# Side-chain edits in a minibinder against a nucleoside triphosphate pyrophosphatase

The starting design was an 83-residue minibinder that laid two helices across a helix and neighbouring loops of a nucleoside triphosphate pyrophosphatase from Actinomycetota. All structures and binding effects described here were computed, not measured.

Target sequence: MSGIKDRLILASGSPQRFSLLVQAGFEPEVRVPEVDESILVGESANSLVERLSVKKLDAVINVGECGVAADTVVSINEKILGKPGTPEIALEMLQTLSGVTHQVITGVALSGPKGRRSLIVATQVKWRDLTKEEIVNYIQTGEPLDKAGGYGIQGGGKNFVVSYEGSFDNIVGLPVDEVISCLNELGCDCSK

Starting binder: QEPLFLTPKGLLNLKELPEERRRERRELYKRVYADAMGAFENVYQDYLENDKGIPEGQANMARLARAFGRYFETMEERIKKMA

A model of the two together, with the target as the first chain:
Amino acid sequence: MSGIKDRLILASGSPQRFSLLVQAGFEPEVRVPEVDESILVGESANSLVERLSVKKLDAVINVGECGVAADTVVSINEKILGKPGTPEIALEMLQTLSGVTHQVITGVALSGPKGRRSLIVATQVKWRDLTKEEIVNYIQTGEPLDKAGGYGIQGGGKNFVVSYEGSFDNIVGLPVDEVISCLNELGCDCSK
Amino acid sequence: QEPLFLTPKGLLNLKELPEERRRERRELYKRVYADAMGAFENVYQDYLENDKGIPEGQANMARLARAFGRYFETMEERIKKMA
């Protein structure tokens, strides 16, 4: 029986998403999309991640190819928390997340021989109370500046989490079990 | 051990560019590389804790290391095009 797999296109430059897929047994081909990721006026987190994941996939995928794209945001009190970009904004974001529950929301767009799928996956994440000293020390590592919500769950941010409800891989960057299920339904044989 | 990943120093020995472009490329490269190395290090720590000494685990780690090697090559090519 042949073990040859379909090629899986990853429409993302995220090393976390790449890592998750490789750990799950895939050998993805990375095609980094170049798209405008601006938020539309009045757009919800769900609308944003759905729209951007589809846009990213469309930018690199050819008809019939097996592919996956994603867009992830952190949401709290109906606010979307993007990448802080600066230590000052990171301080504000991390103080906002301290001691409360937020959502990590990922839109996933998939393609295969049988068509396309789109889904939204949310994970609830609860943080312990953080002192200002802890937050400042974490910002000084530089990790927060290019992460949605100002934190990485596999890096320094793991010490902030008390509990989560939903997919842990979604917090990392991609809800892998849901992706595998959808790829199978779309006729992709690109796992293992 | 050495075939598992490229070092930052080896990837920073790119061809000469105008000084402003060299600085911009180095900063972009540092951020992309640091993020990717963090992801790989997480995988490697999991291997050390759970799979080291198991033949199938060693083979899987080698596969992961080669995959990350190709990922780094892809990102390096992309950075070259952006300059």

The binder's first helix faced target Pro15, Gln16 and Gln23, and its Asp35 formed a salt bridge with target Lys147. The second helix covered target Phe18, Val22, Val30 and Val32 and reached target Glu34. Each candidate was made from, and compared with, the best design so far, called the parent.

## p.Ala36Leu and p.Leu64Met

Binder Ala36 rested against target Pro15, and binder Leu64 against target Val22 and Gln23. The candidate was predicted to bind worse. In a shifted pose, the new leucine only grazed Pro15, methionine lost Gln23, and binder Asp35 lost its hydrogen bond to target Gln16. New contacts with target Gly25 and Glu27 apparently did not compensate.

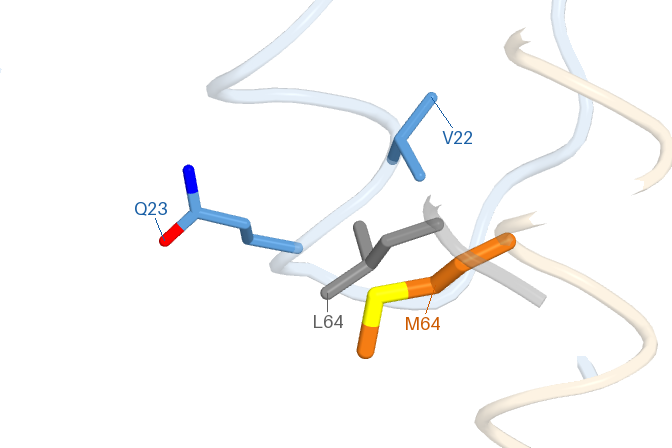
p.Leu64Met is shown beside target Val22 and Gln23, with the old side chain gray, the new one orange and target residues blue. These views use one predicted model apiece and draw its polar contacts as dashes; some don't hold up in repeat predictions, and the text doesn't count them.

## p.Arg63Tyr

Arg63, on the binder's second helix, hydrogen-bonded to the backbone of target Val22. With tyrosine there, the design was predicted to bind far worse and could not be placed reliably. A rigid ring probably could not reproduce arginine's flexible reach to the backbone.

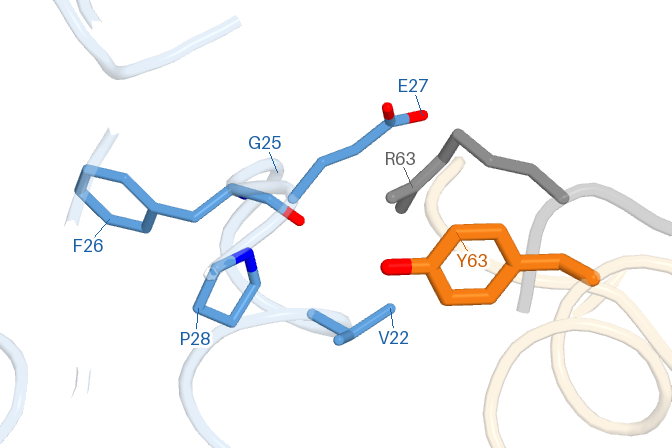
p.Arg63Tyr is overlaid on the parent's pose near target Val22, Gly25 and Glu27.

## p.Ala39Thr and p.Met75Tyr

Binder Ala39 touched target Pro15, while binder Met75 touched target Val32. Predicted binding was far worse, with no dependable pose. Either larger side chain may have crowded the interface.

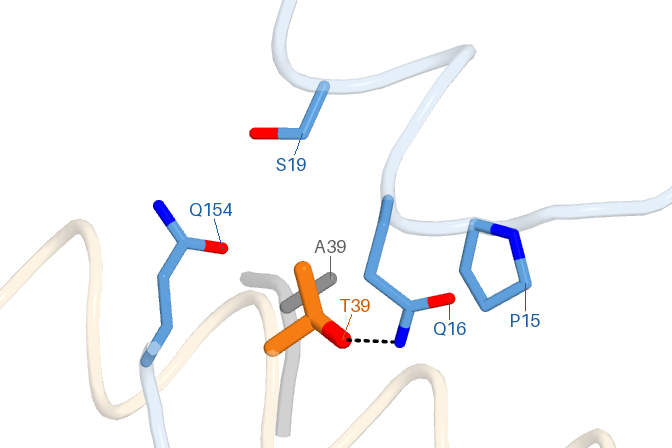
p.Ala39Thr is shown with target Pro15, Gln16 and Ser19.

## p.Tyr71Asn

Binder Tyr71 lay among target Pro15, Phe18 and Val30 and hydrogen-bonded to the backbone of target Gly13. The asparagine candidate was predicted to bind far worse, and its placement was uncertain. Asparagine was probably too short and polar to fill this hydrophobic site.

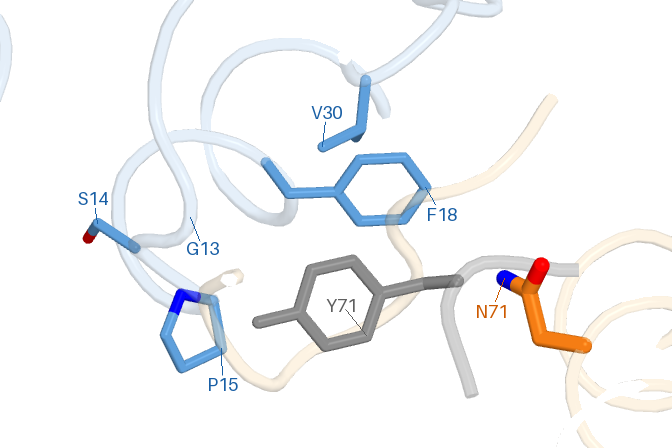
p.Tyr71Asn is overlaid on the parent's pose among target Gly13, Pro15, Phe18 and Val30.

## p.Ala36Val

Ala36, on the binder's first helix, presented its methyl group to target Pro15. Valine gave a design predicted to bind far worse, without a credible pose. Branching close to the backbone may have suited neither the helix nor this close approach.

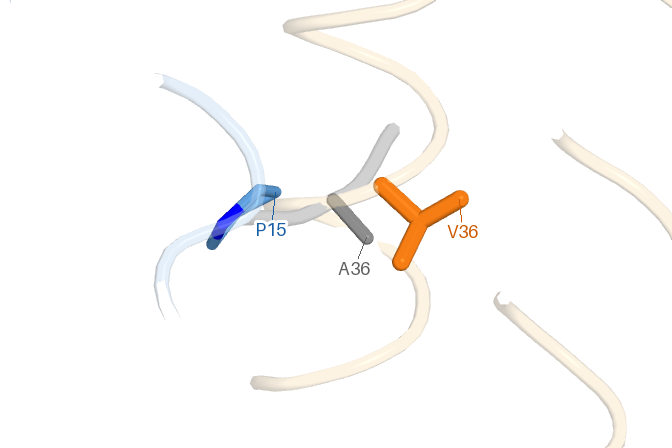
p.Ala36Val is shown next to target Pro15.

## p.Val32His

The binder's own Val32, on its first helix, had no lasting contact with the target. This candidate was predicted to bind far better and became the parent. Histidine settled against target Gly13 and Pro15 and hydrogen-bonded to the Gly13 backbone, suggesting that a longer, polar side chain suited this loop.

The pose also shifted. Binder Tyr29 gained contact with target Val32 and a hydrogen bond to target Glu34, while binder Ala36, Ala39 and Ala67 lost their contacts with the target helix.

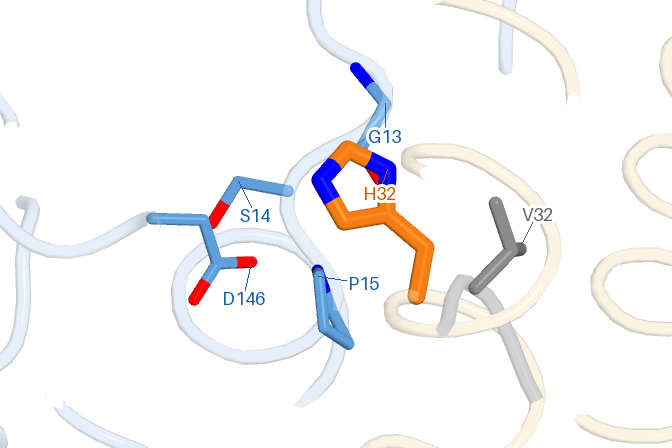
p.Val32His is shown with target Gly13, Ser14, Pro15 and Asp146.

## p.Arg25Leu and p.Arg63Lys

In the new parent, binder Arg25 formed a salt bridge with target Glu34. Binder Arg63 hydrogen-bonded to the backbones of target Val22 and Phe26 and lay along target Gly25 and Glu27. Together, the edits made predicted binding far worse. The binder adopted a different pose in which neither new residue held a contact, plausibly because anchors at both ends had gone.

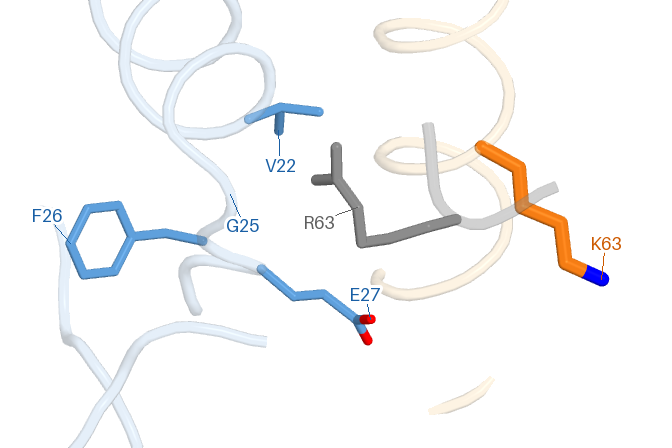
p.Arg63Lys is shown with target Val22, Gly25, Phe26 and Glu27.

## p.Arg63Lys

Here the only edit replaced binder Arg63, with its bonds to the target backbone. The candidate was predicted to bind worse. Lysine merely brushed target Glu27, the pose shifted, and binder Tyr29 left target Val32. Positive charge alone seemed insufficient, since arginine's guanidinium group can span several backbone carbonyls. The milder decline also suggested that p.Arg25Leu had contributed to the preceding result.

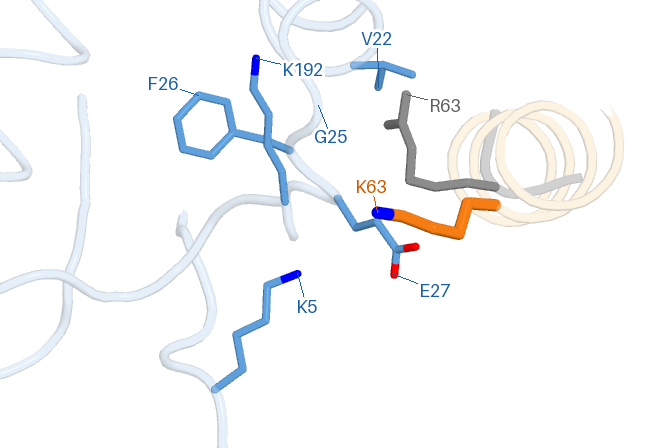
p.Arg63Lys is shown near target Val22, Phe26 and Glu27.

## p.Arg31Lys and p.Arg63Phe

Binder Arg31 made a salt bridge with target Asp146, and binder Arg63 held the target backbone at Val22 and Phe26. This design was predicted to bind far worse, and no reliable pose emerged. Phenylalanine's inability to donate side-chain hydrogen bonds was a likely cause, although the edits were not separated.

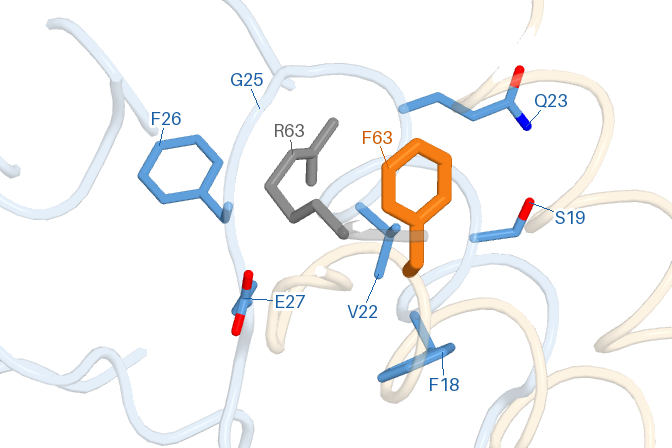
p.Arg63Phe is overlaid on the parent's pose near target Val22, Gly25, Phe26 and Glu27.

## p.Leu64Glu and p.Met82Lys

Binder Leu64 leaned on target Val22, and binder Met82 lightly touched target Glu34. The prediction was for far worse binding, with placement unresolved. A carboxylate against a hydrophobic valine was probably costly, though the lysine may also have mattered.

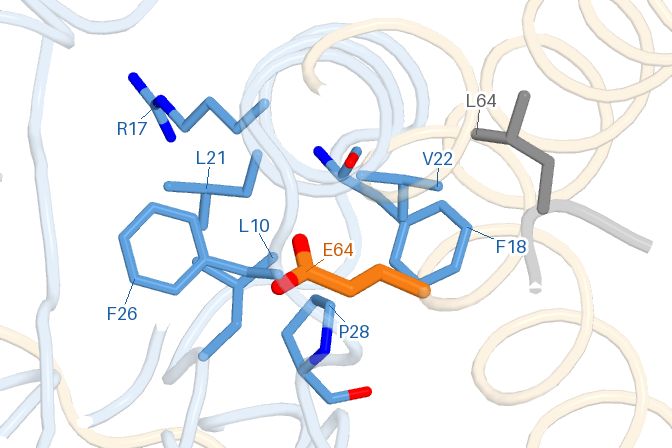
p.Leu64Glu is overlaid on the parent's pose near target Phe18, Leu21 and Val22.

## p.Tyr71Phe and p.Arg78Ala

Binder Tyr71 bonded to the target Gly13 backbone, while binder Arg78 covered target Val32 and paired with target Glu34. The candidate was predicted to bind far worse. Phenylalanine kept the ring's packing but lacked the hydrogen bond, alanine made no stable contact, and binder Val43 lost target Gln23. The missing hydroxyl, the shortened side chain at binder position 78, or both could have been responsible.

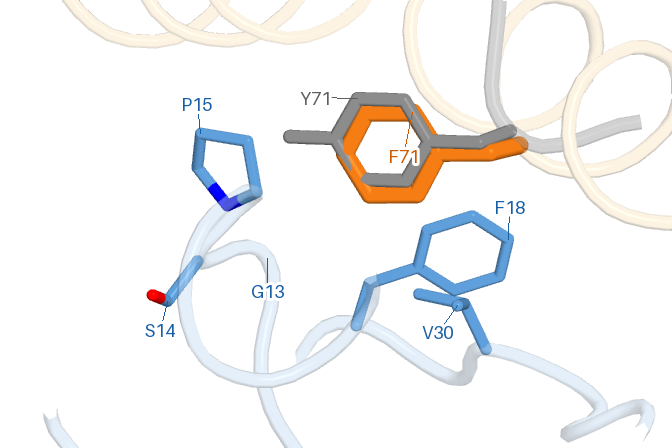
p.Tyr71Phe is shown among target Gly13, Pro15, Phe18 and Val30.

## p.Phe68Arg and p.Met75Ile

Binder Phe68 sat against target Phe18 and Ser19, and binder Met75 skimmed target Gly13, Val30 and Val32. With both replaced, the design was predicted to bind far worse. In a different pose, arginine hydrogen-bonded to Ser19 and isoleucine had no persistent partner. The polar bond may have been a poor exchange for aromatic packing.

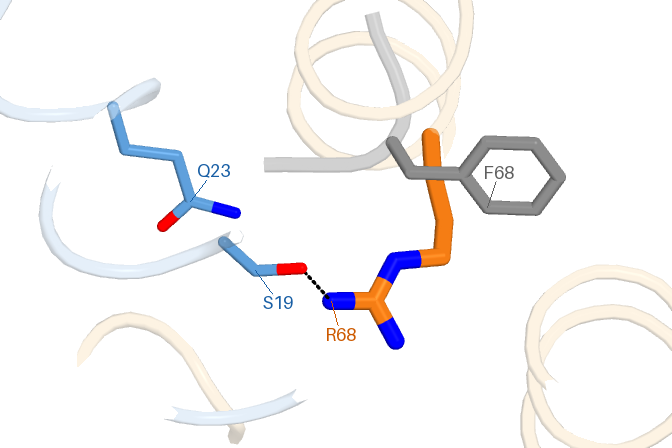
p.Phe68Arg is shown near target Ser19 and Gln23, with the parent overlaid on the new pose.

## p.Leu64Ile and p.Arg78Leu

Binder Leu64 contacted target Val22, and binder Arg78 contacted target Val32 and Glu34. This candidate was predicted to bind better, and both edits were carried forward. Isoleucine kept Val22, and leucine kept Val32 without the salt bridge. Binder Ala67 also reached target Glu27, and binder Phe68 reached target Val22. Closer seating of the second helix may have explained the gain, which could not be assigned to either edit.

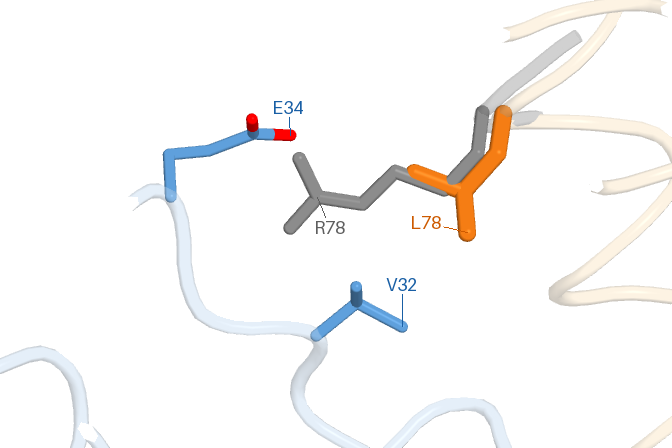
p.Arg78Leu is shown with target Val32 and Glu34.

## p.Val43Leu and p.Met82Asn

Binder Val43 met target Gln23, while binder Met82, near the C terminus, only just reached target Glu34. Predicted binding was better, making this candidate the parent. Leucine retained Gln23, and asparagine hydrogen-bonded to Glu34, which also gained a salt bridge from binder Lys81 and packing from binder Arg25. Fuller polar pairing around this carboxylate plausibly helped, although the leucine may have contributed.

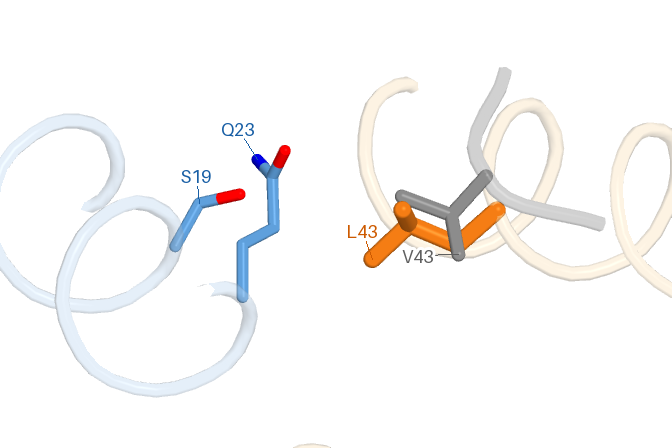
p.Val43Leu is shown with target Ser19 and Gln23.

## p.His32Trp and p.Arg63Met

In this parent, binder His32 lay against target Gly13 and Pro15 without its earlier hydrogen bond, and binder Arg63 still bonded to the target backbone. The candidate was predicted to bind far worse and lacked a trustworthy pose. Methionine could not replace arginine's hydrogen bonds, and tryptophan may have been too bulky, so either might have caused the loss.

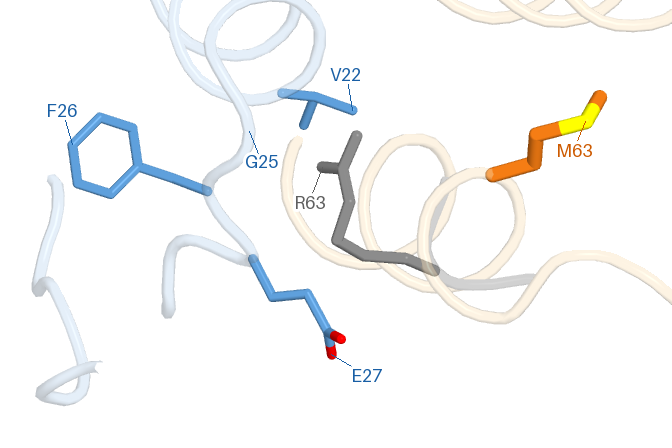
p.Arg63Met is overlaid on the parent's pose near target Val22, Gly25, Phe26 and Glu27.

## p.Arg63Asp and p.Leu78Ile

Binder Arg63 ran alongside target Gly25 to Glu27, and binder Leu78 covered target Val32. The edited design was predicted to bind far worse, with no well-defined placement. A short acid facing backbone carbonyls and Glu27 was probably unfavorable, while the isoleucine's share remained unknown.

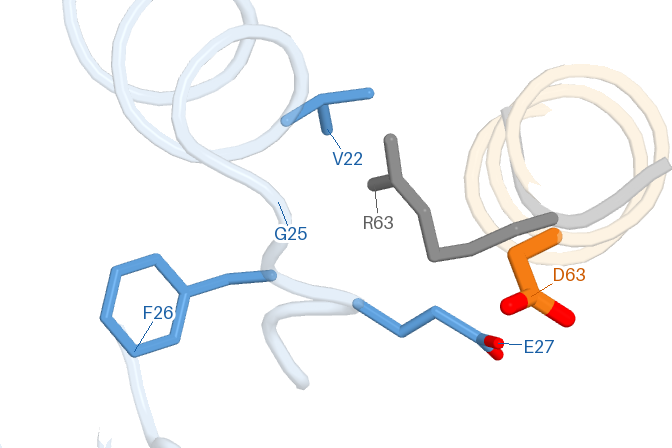
p.Arg63Asp is overlaid on the parent's pose near target Val22, Gly25, Phe26 and Glu27.

## p.Arg31His and p.His32Asn

Binder Arg31 touched target Asp146, and binder His32 touched target Gly13 and Pro15. The candidate was predicted to bind about as well as the parent, which was retained. The new histidine hydrogen-bonded to Asp146, and asparagine bonded to the Gly13 backbone while keeping Pro15. Binder Asp35 also gained a bond to target Gln16. These polar contacts apparently balanced the packing given up.

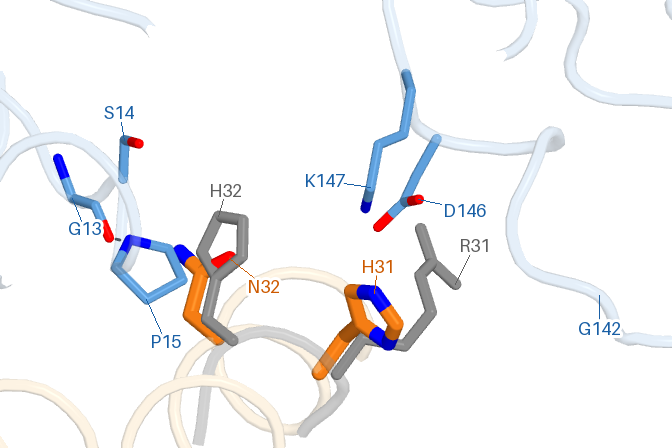
p.Arg31His and p.His32Asn are shown with target Gly13, Pro15 and Asp146.

## The resulting design

The best design overall carried p.Val32His, p.Val43Leu, p.Leu64Ile, p.Arg78Leu and p.Met82Asn. It was predicted to bind far better than the start, and its interface was modelled with confidence.

Final binder: QEPLFLTPKGLLNLKELPEERRRERRELYKRHYADAMGAFENLYQDYLENDKGIPEGQANMARIARAFGRYFETMEELIKKNA

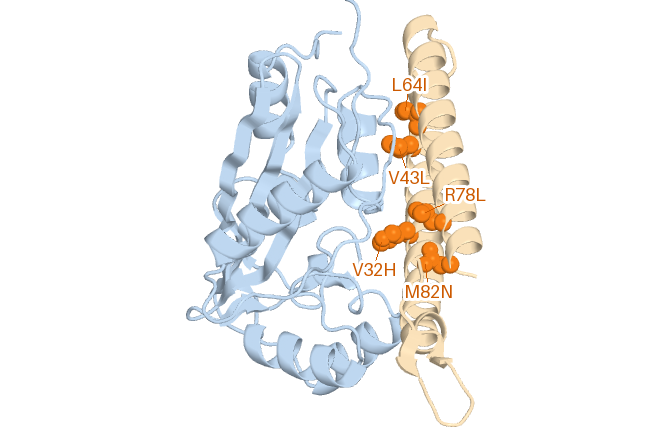
The whole final complex is shown with the target pale blue, the binder pale orange and side chains that differ from the start as orange spheres.

The predictions favored a binder that engaged the target's exposed backbone and covered the hydrophobic surface beside it. Binder Arg63 held the backbone of target Val22 and Phe26, and every candidate replacing it fared worse, even with lysine. Near target Gly13 and Pro15, they favored binder Tyr71 and a medium-sized polar residue at position 32, either histidine or, alongside His31, asparagine.

Evidence from paired edits was less specific. It favored hydrophobic binder residues Leu43, Ile64, Phe68 and Leu78 against target Gln23, Val22, Phe18 and Val32, respectively. It also favored hydrogen-bond donors and positive charges around target Glu34, supplied by binder Arg25, Tyr29, Lys81 and Asn82.

The predictions argued against replacing binder Arg63, shortening Tyr71 or, in the starting pose, enlarging Ala36. More tentatively, they disfavored charge at binder positions 64 and 68 and alanine at position 78.